Shaping a nanobody against TfoX

The target was a small, largely helical portion of the bacterial competence protein TfoX. The binding site spanned its helices and neighboring loops, mixing hydrophobic side chains and exposed backbone with several acidic residues. The binder was a nanobody of 118 residues, numbered sequentially along the chain and not by an antibody scheme.

Target sequence: MKNLGPKSREWLASVGVHSWDDVARLGVVETYKMVKEAYPEKVTLNMLYGLQAGLLEIPWNELPQDIKDELKRQVEEM

Starting nanobody: QVQLQESGGGLVQAGGSLRLSCAASGSISSISLMGWYRQAPGKEREFVAAITYRGTTIYADSVKGRFTISRDNAKNTVYLQMNSLKPEDTAVYYCAVTDIARGGKLYWGQGTQVTVSS

Predicted complex (target, then binder):
């Protein structure tokens, strides 16, 4: 999975997520929830935004703010 | 599910212009990103441009100043105006949509061929 660090790839693999196609099918929010549940003290909102930027193949810092705000809102409603 | 259908591809001489369209089925929320990607023969797919529902745009450096992305929210349609085309722009162009209100899934179109001859 391009544009992810080795720790993020490891955590994703542990919950059955091995490719960007898996993330696209599940959606970024569900993917994040799965890894956050498995690694609650390691996984942060930075991973949420990184998943969305990585899926879109854009630099992390170019992810629009309204997209980040909605992603945060959805995961905080858990 | 979101289904995407691209149109507007074709053959054009270098320096020319094309306008691509991509219509999405169903409603797309106000928290959505529509975009264009391309894949040339023997190369990996690459990002071209994206636009949010509110009109924020992102462009790959290779197309800045030549391509313009826009969207018509009432029609759930995204457009890519491609000017000053180069042979290097030759690729299959794919539409993609991410609707964050639906959990950030990514939906792909089937692609439309753009060929730029010298």
């Amino acid at each position: 999975m391009k544009n992810l660090g080795p720790k993020s790839r490891e955590w994703l693999a542990s919950v059955g997520v091995h490719s960007w196609d898996d993330v696209a099918r599940l959606g970024v929010v569900e993917t994040y929830k799965m890894v956050k549940e498995a690694y609650p003290e390691k996984v942060t909102l930075n991973m949420l935004y990184g998943l969305q930027a990585g899926l879109l193949e854009i630099p992390w810092n170019e992810l629009p703010q309204d997209i980040k705000d909605e992603l945060k809102r959805q995961v905080e409603e858990m | 599910q979101v289904q995407l259908q691209e149109s507007g591809g074709g053959l054009v001489q270098a320096g020319g212009s094309l306008r691509l369209s991509c219509a999405a089925s169903g409603s797309i929320s106000s928290i959505s990103l529509m975009g264009w990607y391309r894949q040339a023969p023997g190369k990996e797919r690459e990002f071209v441009a994206a636009i949010t529902y509110r009109g924020t745009t992102i462009y790959a450096d290779s197309v800045k100043g030549r391509f313009t992305i826009s969207r018509d929210n009432a029609k759930n349609t995204v457009y890519l105006q491609m000017n000053s085309l180069k042979p290097e722009d030759t690729a299959v162009y794919y539409c993609a949509v991410t609707d964050i209100a639906r959990g950030g899934k990514l939906y792909w179109g089937q692609g439309t061929q753009v060929t730029v001859s010298s």

All structures and binding effects here were computed, and none has been tested at the bench.

At the start, the nanobody's CDR3 reached from target A24 and V29 across to I67 and Q74, while CDR2 lay against target I58, E62 and P64. CDR1 touched target L56 and E70, and the framework gathered around target L56 and E57. Each round edited the incumbent, the best design up to that point. Edits always name nanobody residues.

Round 1 tried L33->I in CDR1, which on a quick pass seemed to help predicted binding. The leucine had rested on target L56, whereas the isoleucine met target I67. Branching closer to the backbone may have suited this hydrophobic surface better. The variant became the incumbent.

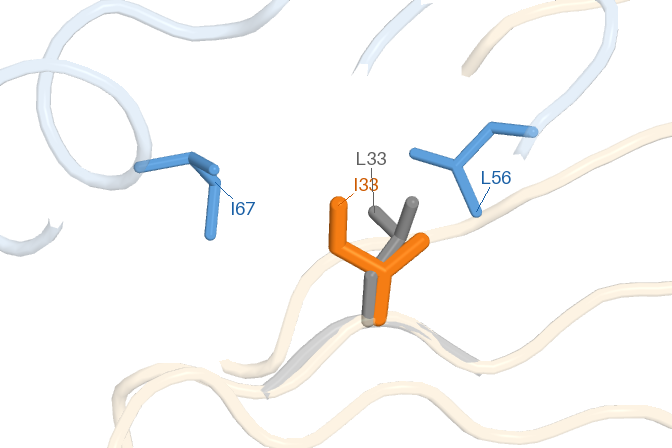
L33->I beside target L56 and I67, with the old side chain in gray, the new one in orange and target residues in blue. Here and below, any dashes link polar atoms that lie close in one sampled model; the text follows the consensus of the predictions, so the two can differ.

Round 2 made I100->Y + K105->Y in CDR3, a far weaker binder than the incumbent by the model's reckoning. I100 had nestled among target I67, E70 and L71; tyrosine added a hydrogen bond to target Q52 but left E70. K105 had stretched along target R25, L26 and G27, and its replacement touched only R25. Nanobody L106 also lost its backbone hydrogen bond to target A24, suggesting that one or both rings displaced the loop.

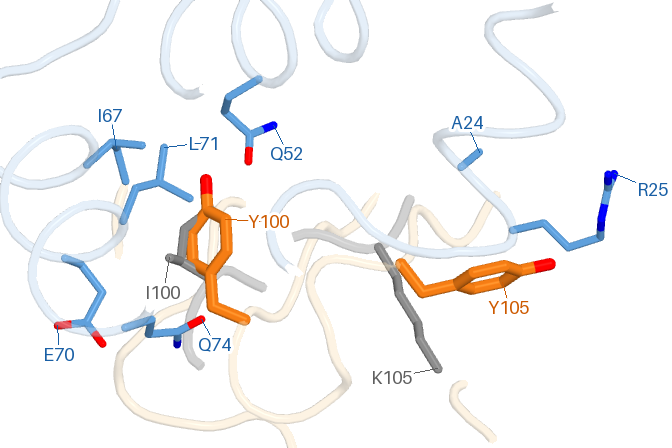
I100->Y + K105->Y with target A24, R25, Q52, I67, E70, L71 and Q74.

Round 3 flagged G103->S, in CDR3, as probably looser than the incumbent in the model. The glycine's backbone hydrogen bonded to that of target V28 and V29. Serine preserved this pairing and added a bond to the backbone of target E30, so the contacts did not explain the setback.

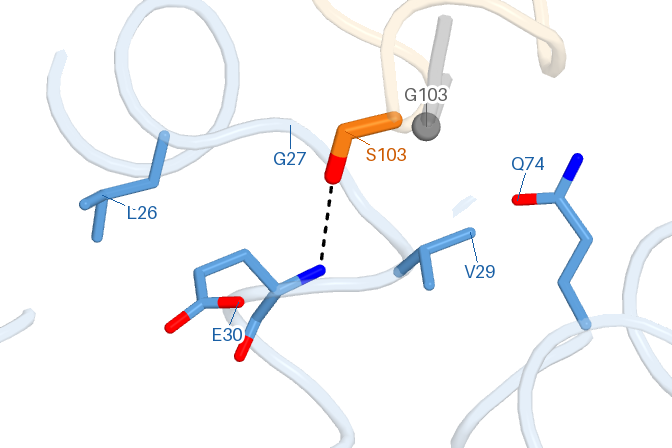
G103->S near target L26, G27, V29, E30 and Q74.

In round 4, G103->L applied to the incumbent was predicted to disfavor binding strongly. The backbone pairing survived, and leucine even leaned on target V29. The cost may have been strain, since glycine allows close approaches and backbone angles that larger residues resist.

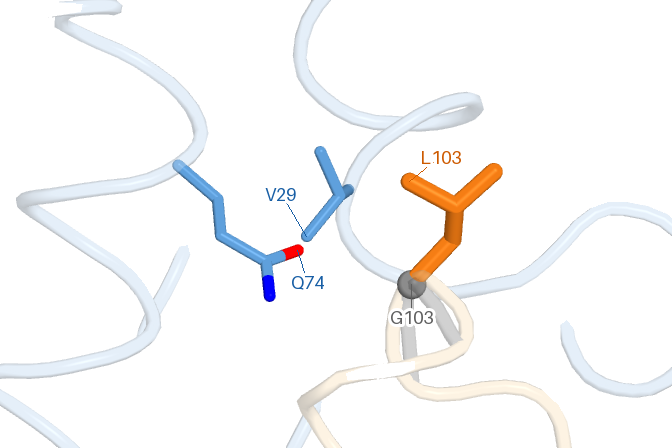
G103->L beside target V29 and Q74.

After T56->I + L106->N in round 5, the modeled interface was plausibly much less stable. In CDR2, isoleucine settled onto target P64, which threonine had only grazed. In CDR3, asparagine still touched target L55 but gave up both the leucine's packing and its backbone bond with target A24, and nanobody K105 slipped off target R25 and G27. Loosening this end of CDR3 seemed the likelier cause, though the edits were not separated.

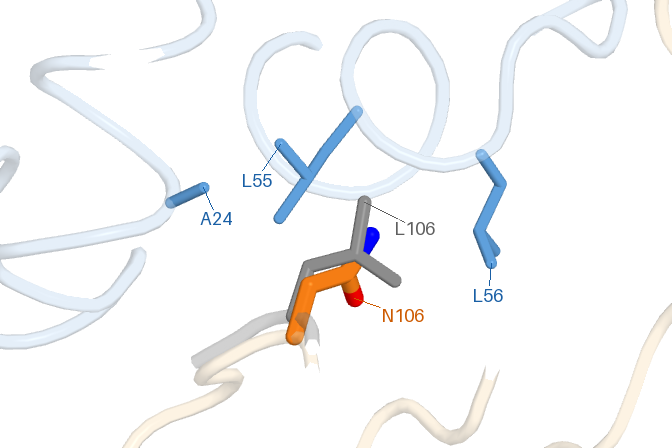
L106->N with target A24, L55 and L56.

Round 6 brought I100->L + K105->N, predicted to bind far worse than the incumbent. Leucine reproduced the isoleucine's contacts. Asparagine exchanged the lysine's packing along target R25 to G27 for hydrogen bonds to the backbone of target A24 and R25, while nanobody L106 lost hold of A24. The new polar bonds may have been poor compensation for that disturbance.

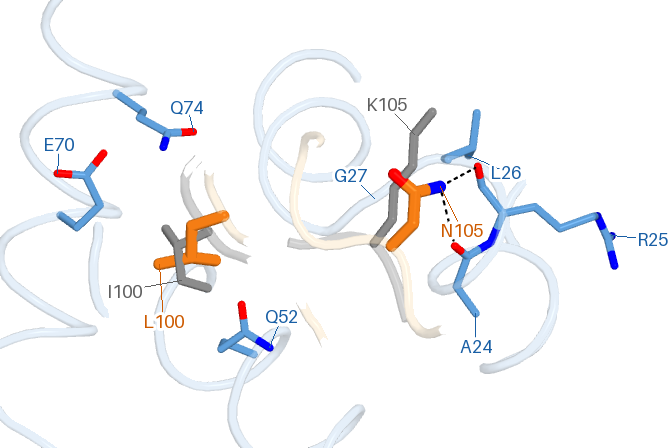
I100->L + K105->N with target A24, R25, L26, G27, Q52, E70 and Q74.

A quick pass on G103->N in round 7 suggested a large loss of predicted binding. Asparagine retained the backbone bonds to target V28 and V29 and added contact with target E30. As with leucine, no lost contact accounted for the result, pointing to size or loop geometry more than polarity.

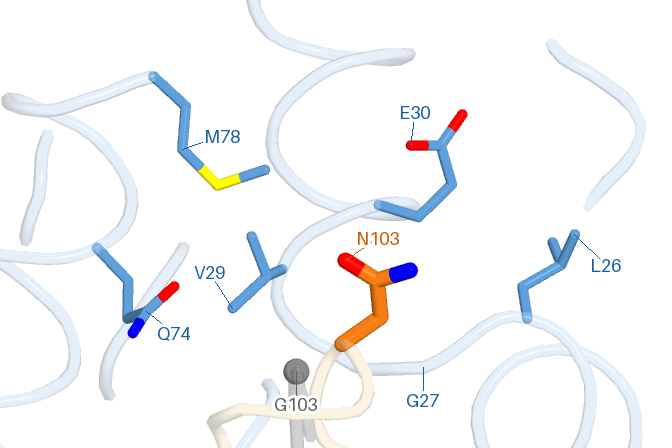
G103->N among target L26, G27, V29, E30, Q74 and M78.

Round 8 tested R54->N in CDR2, by the model's reckoning about as good a binder as the incumbent. Both side chains only brushed target D66, so the arginine apparently had little to lose in this background. The edit was not kept.

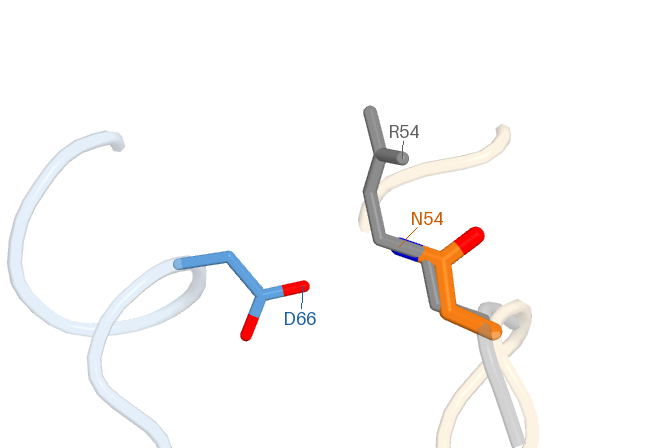
R54->N near target D66.

Round 9 flagged G103->L + G104->R as probably looser than the incumbent in the model. Leucine touched target V29 and Q74, but the backbone pairing with V28 and V29 was gone. Arginine found no lasting partner where glycine had skimmed the surface, and nanobody K105 and L106 also lost contacts. This stretch of CDR3 appeared to have shifted out of place.

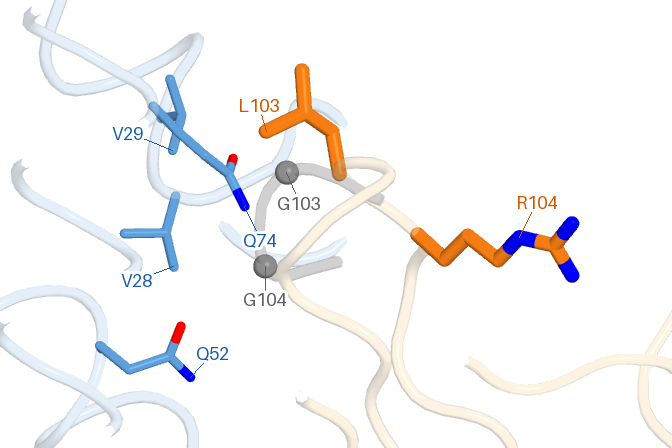
G103->L + G104->R with target V28, V29, Q52 and Q74.

Applied to the incumbent in round 10, I100->V + A101->I was predicted to be roughly neutral and was not adopted. Valine maintained the packing on target I67, E70 and L71 and the backbone bond to target Q74. Next door, isoleucine reached target E70, where alanine had only brushed Q74. A smaller branched hydrophobe thus seemed acceptable at position 100, at least with this neighbor.

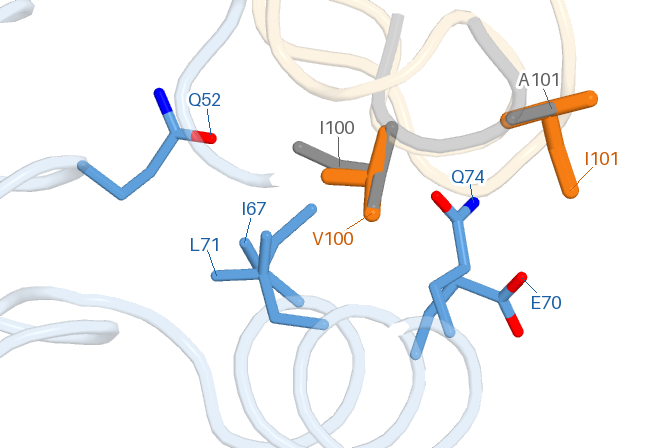
I100->V + A101->I with target Q52, I67, E70, L71 and Q74.

After T52->D + T56->I in round 11, the modeled interface was plausibly more stable, and both CDR2 edits were carried forward. Aspartate gave up the threonine's contact with target P64 and sat near target D66, ordinarily an unfavorable meeting of like charges. However, isoleucine now covered P64, and nanobody Y53 gained a hydrogen bond to target D66 and packing on I67. These gains may have outweighed the repulsion, though neither edit could be credited alone. The result also strengthened the suspicion against L106->N in round 5.

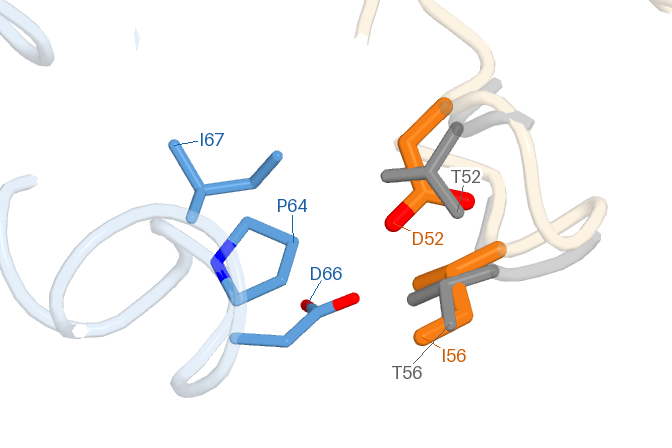
T52->D + T56->I with target P64, D66 and I67.

Next to this new incumbent, round 12's R54->S + A101->R was predicted to bind about equally well, and it was set aside. R54 by now formed a salt bridge with target D66, which serine abandoned, and nanobody Y53 lost its contacts too. R101 gained a salt bridge to target E70, though close to the positive target R73. Gain and loss may have canceled.

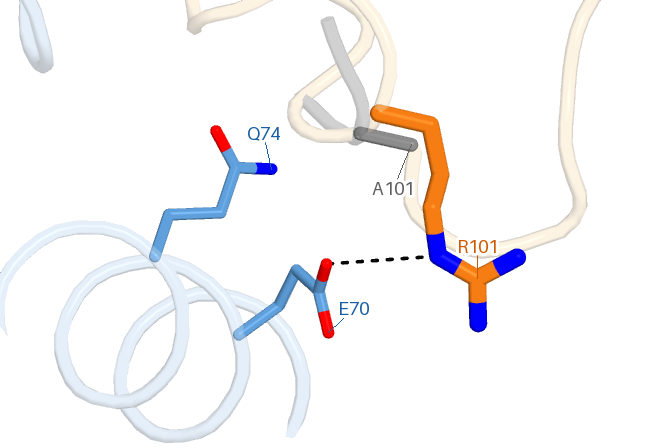
A101->R beside target E70 and Q74.

Round 13 tried I100->T + L106->D, which on a quick pass seemed to hurt predicted binding severely. The model could not place this variant reliably, so there were no new contacts to interpret. The edits put polar groups where I100 had met target I67 and L71 and where L106 had met target A24 and L55, presumably undermining one or both hydrophobic anchors.

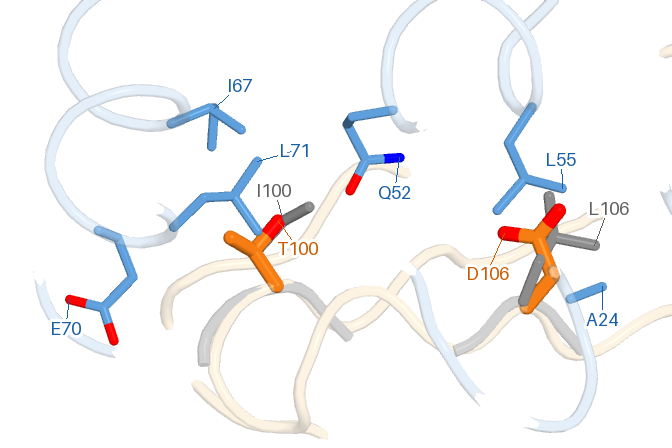
I100->T + L106->D with target A24, Q52, L55, I67, E70 and L71.

Round 14 combined T98->S + A101->R in CDR3, a stronger binder than the incumbent by the model's reckoning. Threonine had hardly reached target Q52 and L56, whereas serine hydrogen bonded to Q52. Arginine again bridged to target E70 despite nearby R73, this time with nanobody R54 still present. Either new polar contact could have contributed, and both edits joined the incumbent.

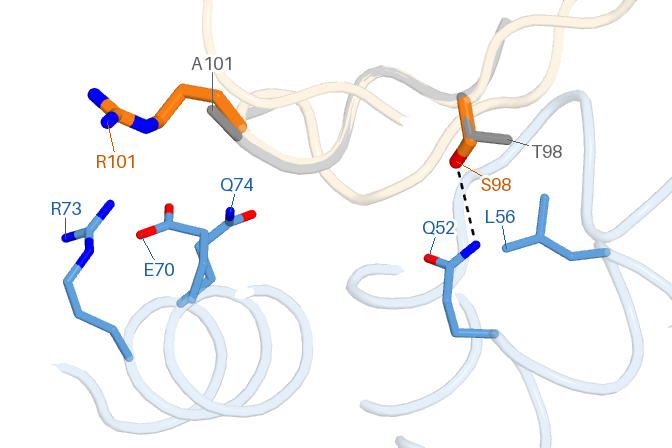
T98->S + A101->R with target Q52, L56, E70, R73 and Q74.

Round 15 flagged I58->L + I100->D as probably much looser than the incumbent in the model. In CDR2, leucine kept the same contacts with target I58 and E62. Aspartate still touched target I67 but lost E70 and L71. An acid on a hydrophobic patch, close to a target glutamate, was the more likely culprit.

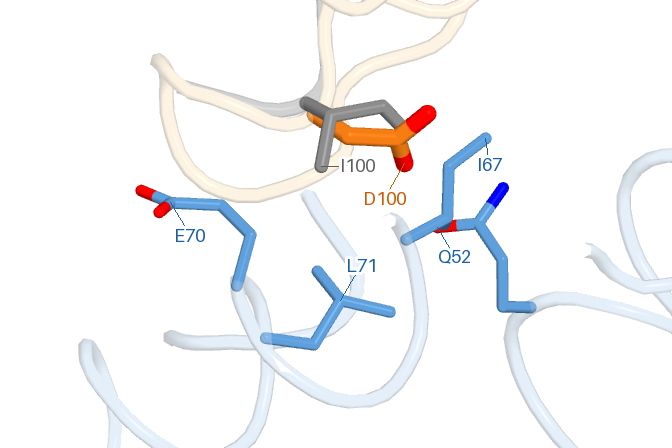
I100->D with target Q52, I67, E70 and L71.

In round 16, R54->F + G103->R applied to the incumbent was predicted to disfavor binding strongly. Phenylalanine surrendered the salt bridge to target D66, and nanobody Y53 disengaged as well. R103 kept the backbone pairing and bridged to target E30, but approached the like-charged target K33 and lost the glycine's backbone bond to target Q74. Either site could have been responsible.

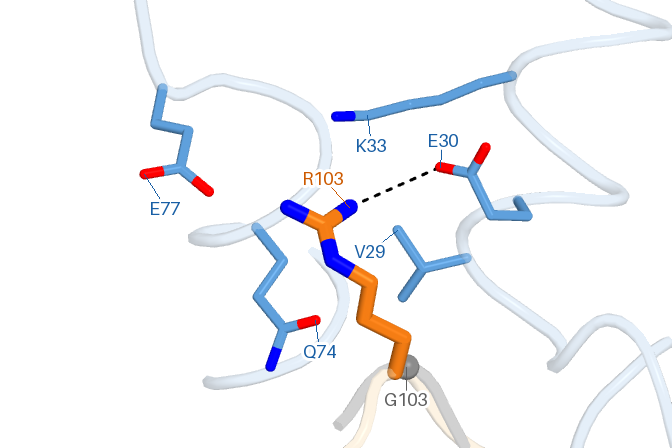
G103->R among target V29, E30, K33, Q74 and E77.

Round 17 revisited G103->S, after which the modeled interface was plausibly as stable as before. Serine retained the glycine's backbone bonds, touched target G27 and added hydrogen bonds to the backbone of target L26, V29 and E30. This fuller network might explain why it was tolerated here but not in round 3. With no clear advantage, glycine stayed.

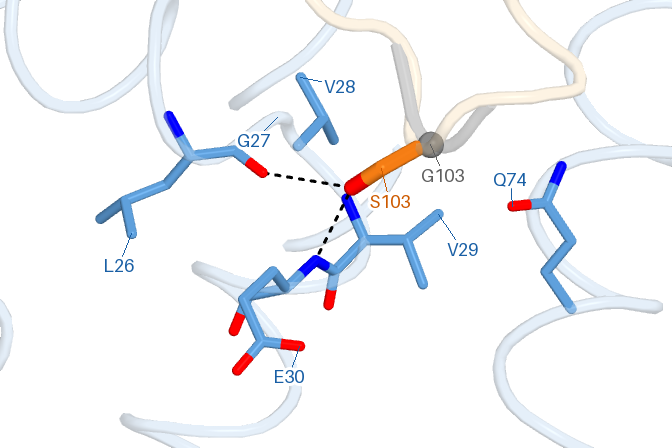
G103->S with target L26, G27, V28, V29, E30 and Q74.

Next to the incumbent, round 18's D52->Y + S98->Q was predicted to bind about equally well. Tyrosine extended the aspartate's contact, by now with target P64, to include I67, and glutamine preserved the hydrogen bond to target Q52. Meanwhile nanobody I56 left target P64 and R54 lost its packing on target D66, perhaps offsetting the gain. Neither edit was kept.

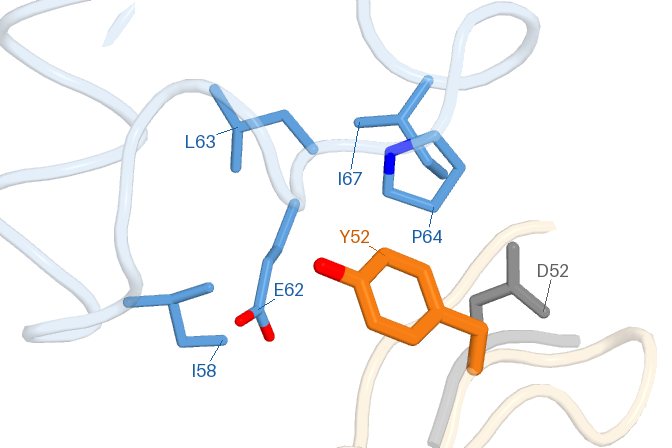
D52->Y with target I58, E62, L63, P64 and I67.

Round 19 made Y53->F + I58->R in CDR2, which on a quick pass seemed to hurt predicted binding. Phenylalanine packed against target D66 and I67 but lacked the hydroxyl that had bonded to D66. Arginine still lay on target I58 and E62, adding a salt bridge and a bond to the E62 backbone. Those additions apparently did not repay the missing hydrogen bond and nanobody I56's departure from target P64.

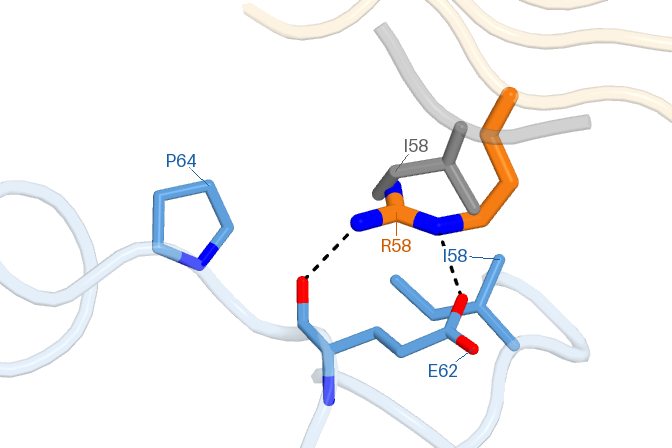
I58->R with target I58, E62 and P64.

The best design overall was the incumbent from round 14, carrying L33->I + T52->D + T56->I + T98->S + A101->R. It was predicted to bind far better than the starting nanobody, with a confidently modeled interface.

Final nanobody: QVQLQESGGGLVQAGGSLRLSCAASGSISSISIMGWYRQAPGKEREFVAAIDYRGITIYADSVKGRFTISRDNAKNTVYLQMNSLKPEDTAVYYCAVSDIRRGGKLYWGQGTQVTVSS

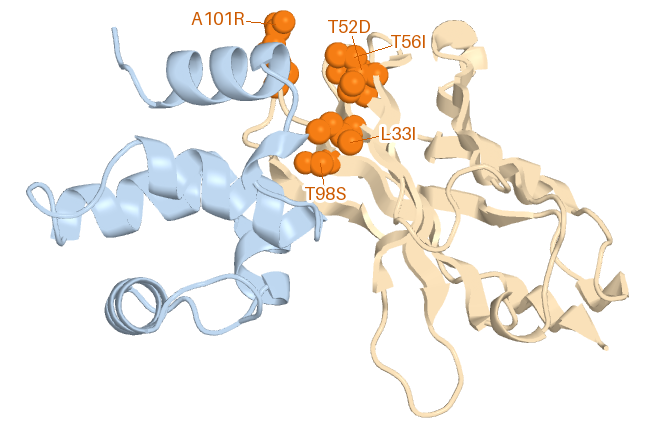
The final complex, with the target in pale blue, the nanobody in pale orange and side chains that differ from the start as orange spheres.

Against this target, the predictions favor a CDR3 with hydrophobic anchors and a close backbone fit. Nanobody position 100 suits isoleucine, or possibly valine, against target I67 and L71, and position 106 suits leucine against target A24 and L55. Between them, glycine at 103 pairs with the backbone of target V28 and V29, with serine only conditionally tolerated, and the long side chain of K105 lies along target L26 and G27.

Around that core, the models favor isoleucine at nanobody position 33 for target L56 and I67, and at 56 for target P64. They also favor polar partners: Y53 and R54 for target D66, a hydrogen-bonding side chain at 98 for target Q52, and arginine at 101 for target E70. Most of these preferences rest on paired edits, and aspartate at 52 appeared replaceable. Framework Y37, R45 and F47 met target L56, E57 and I58 but were never varied.

The predictions argue against bulk at nanobody position 103, polar or acidic replacements at 100 and 106, and changes that pull K105 and L106 off the target. An added salt bridge or hydrogen bond did not rescue variants that disturbed this fit.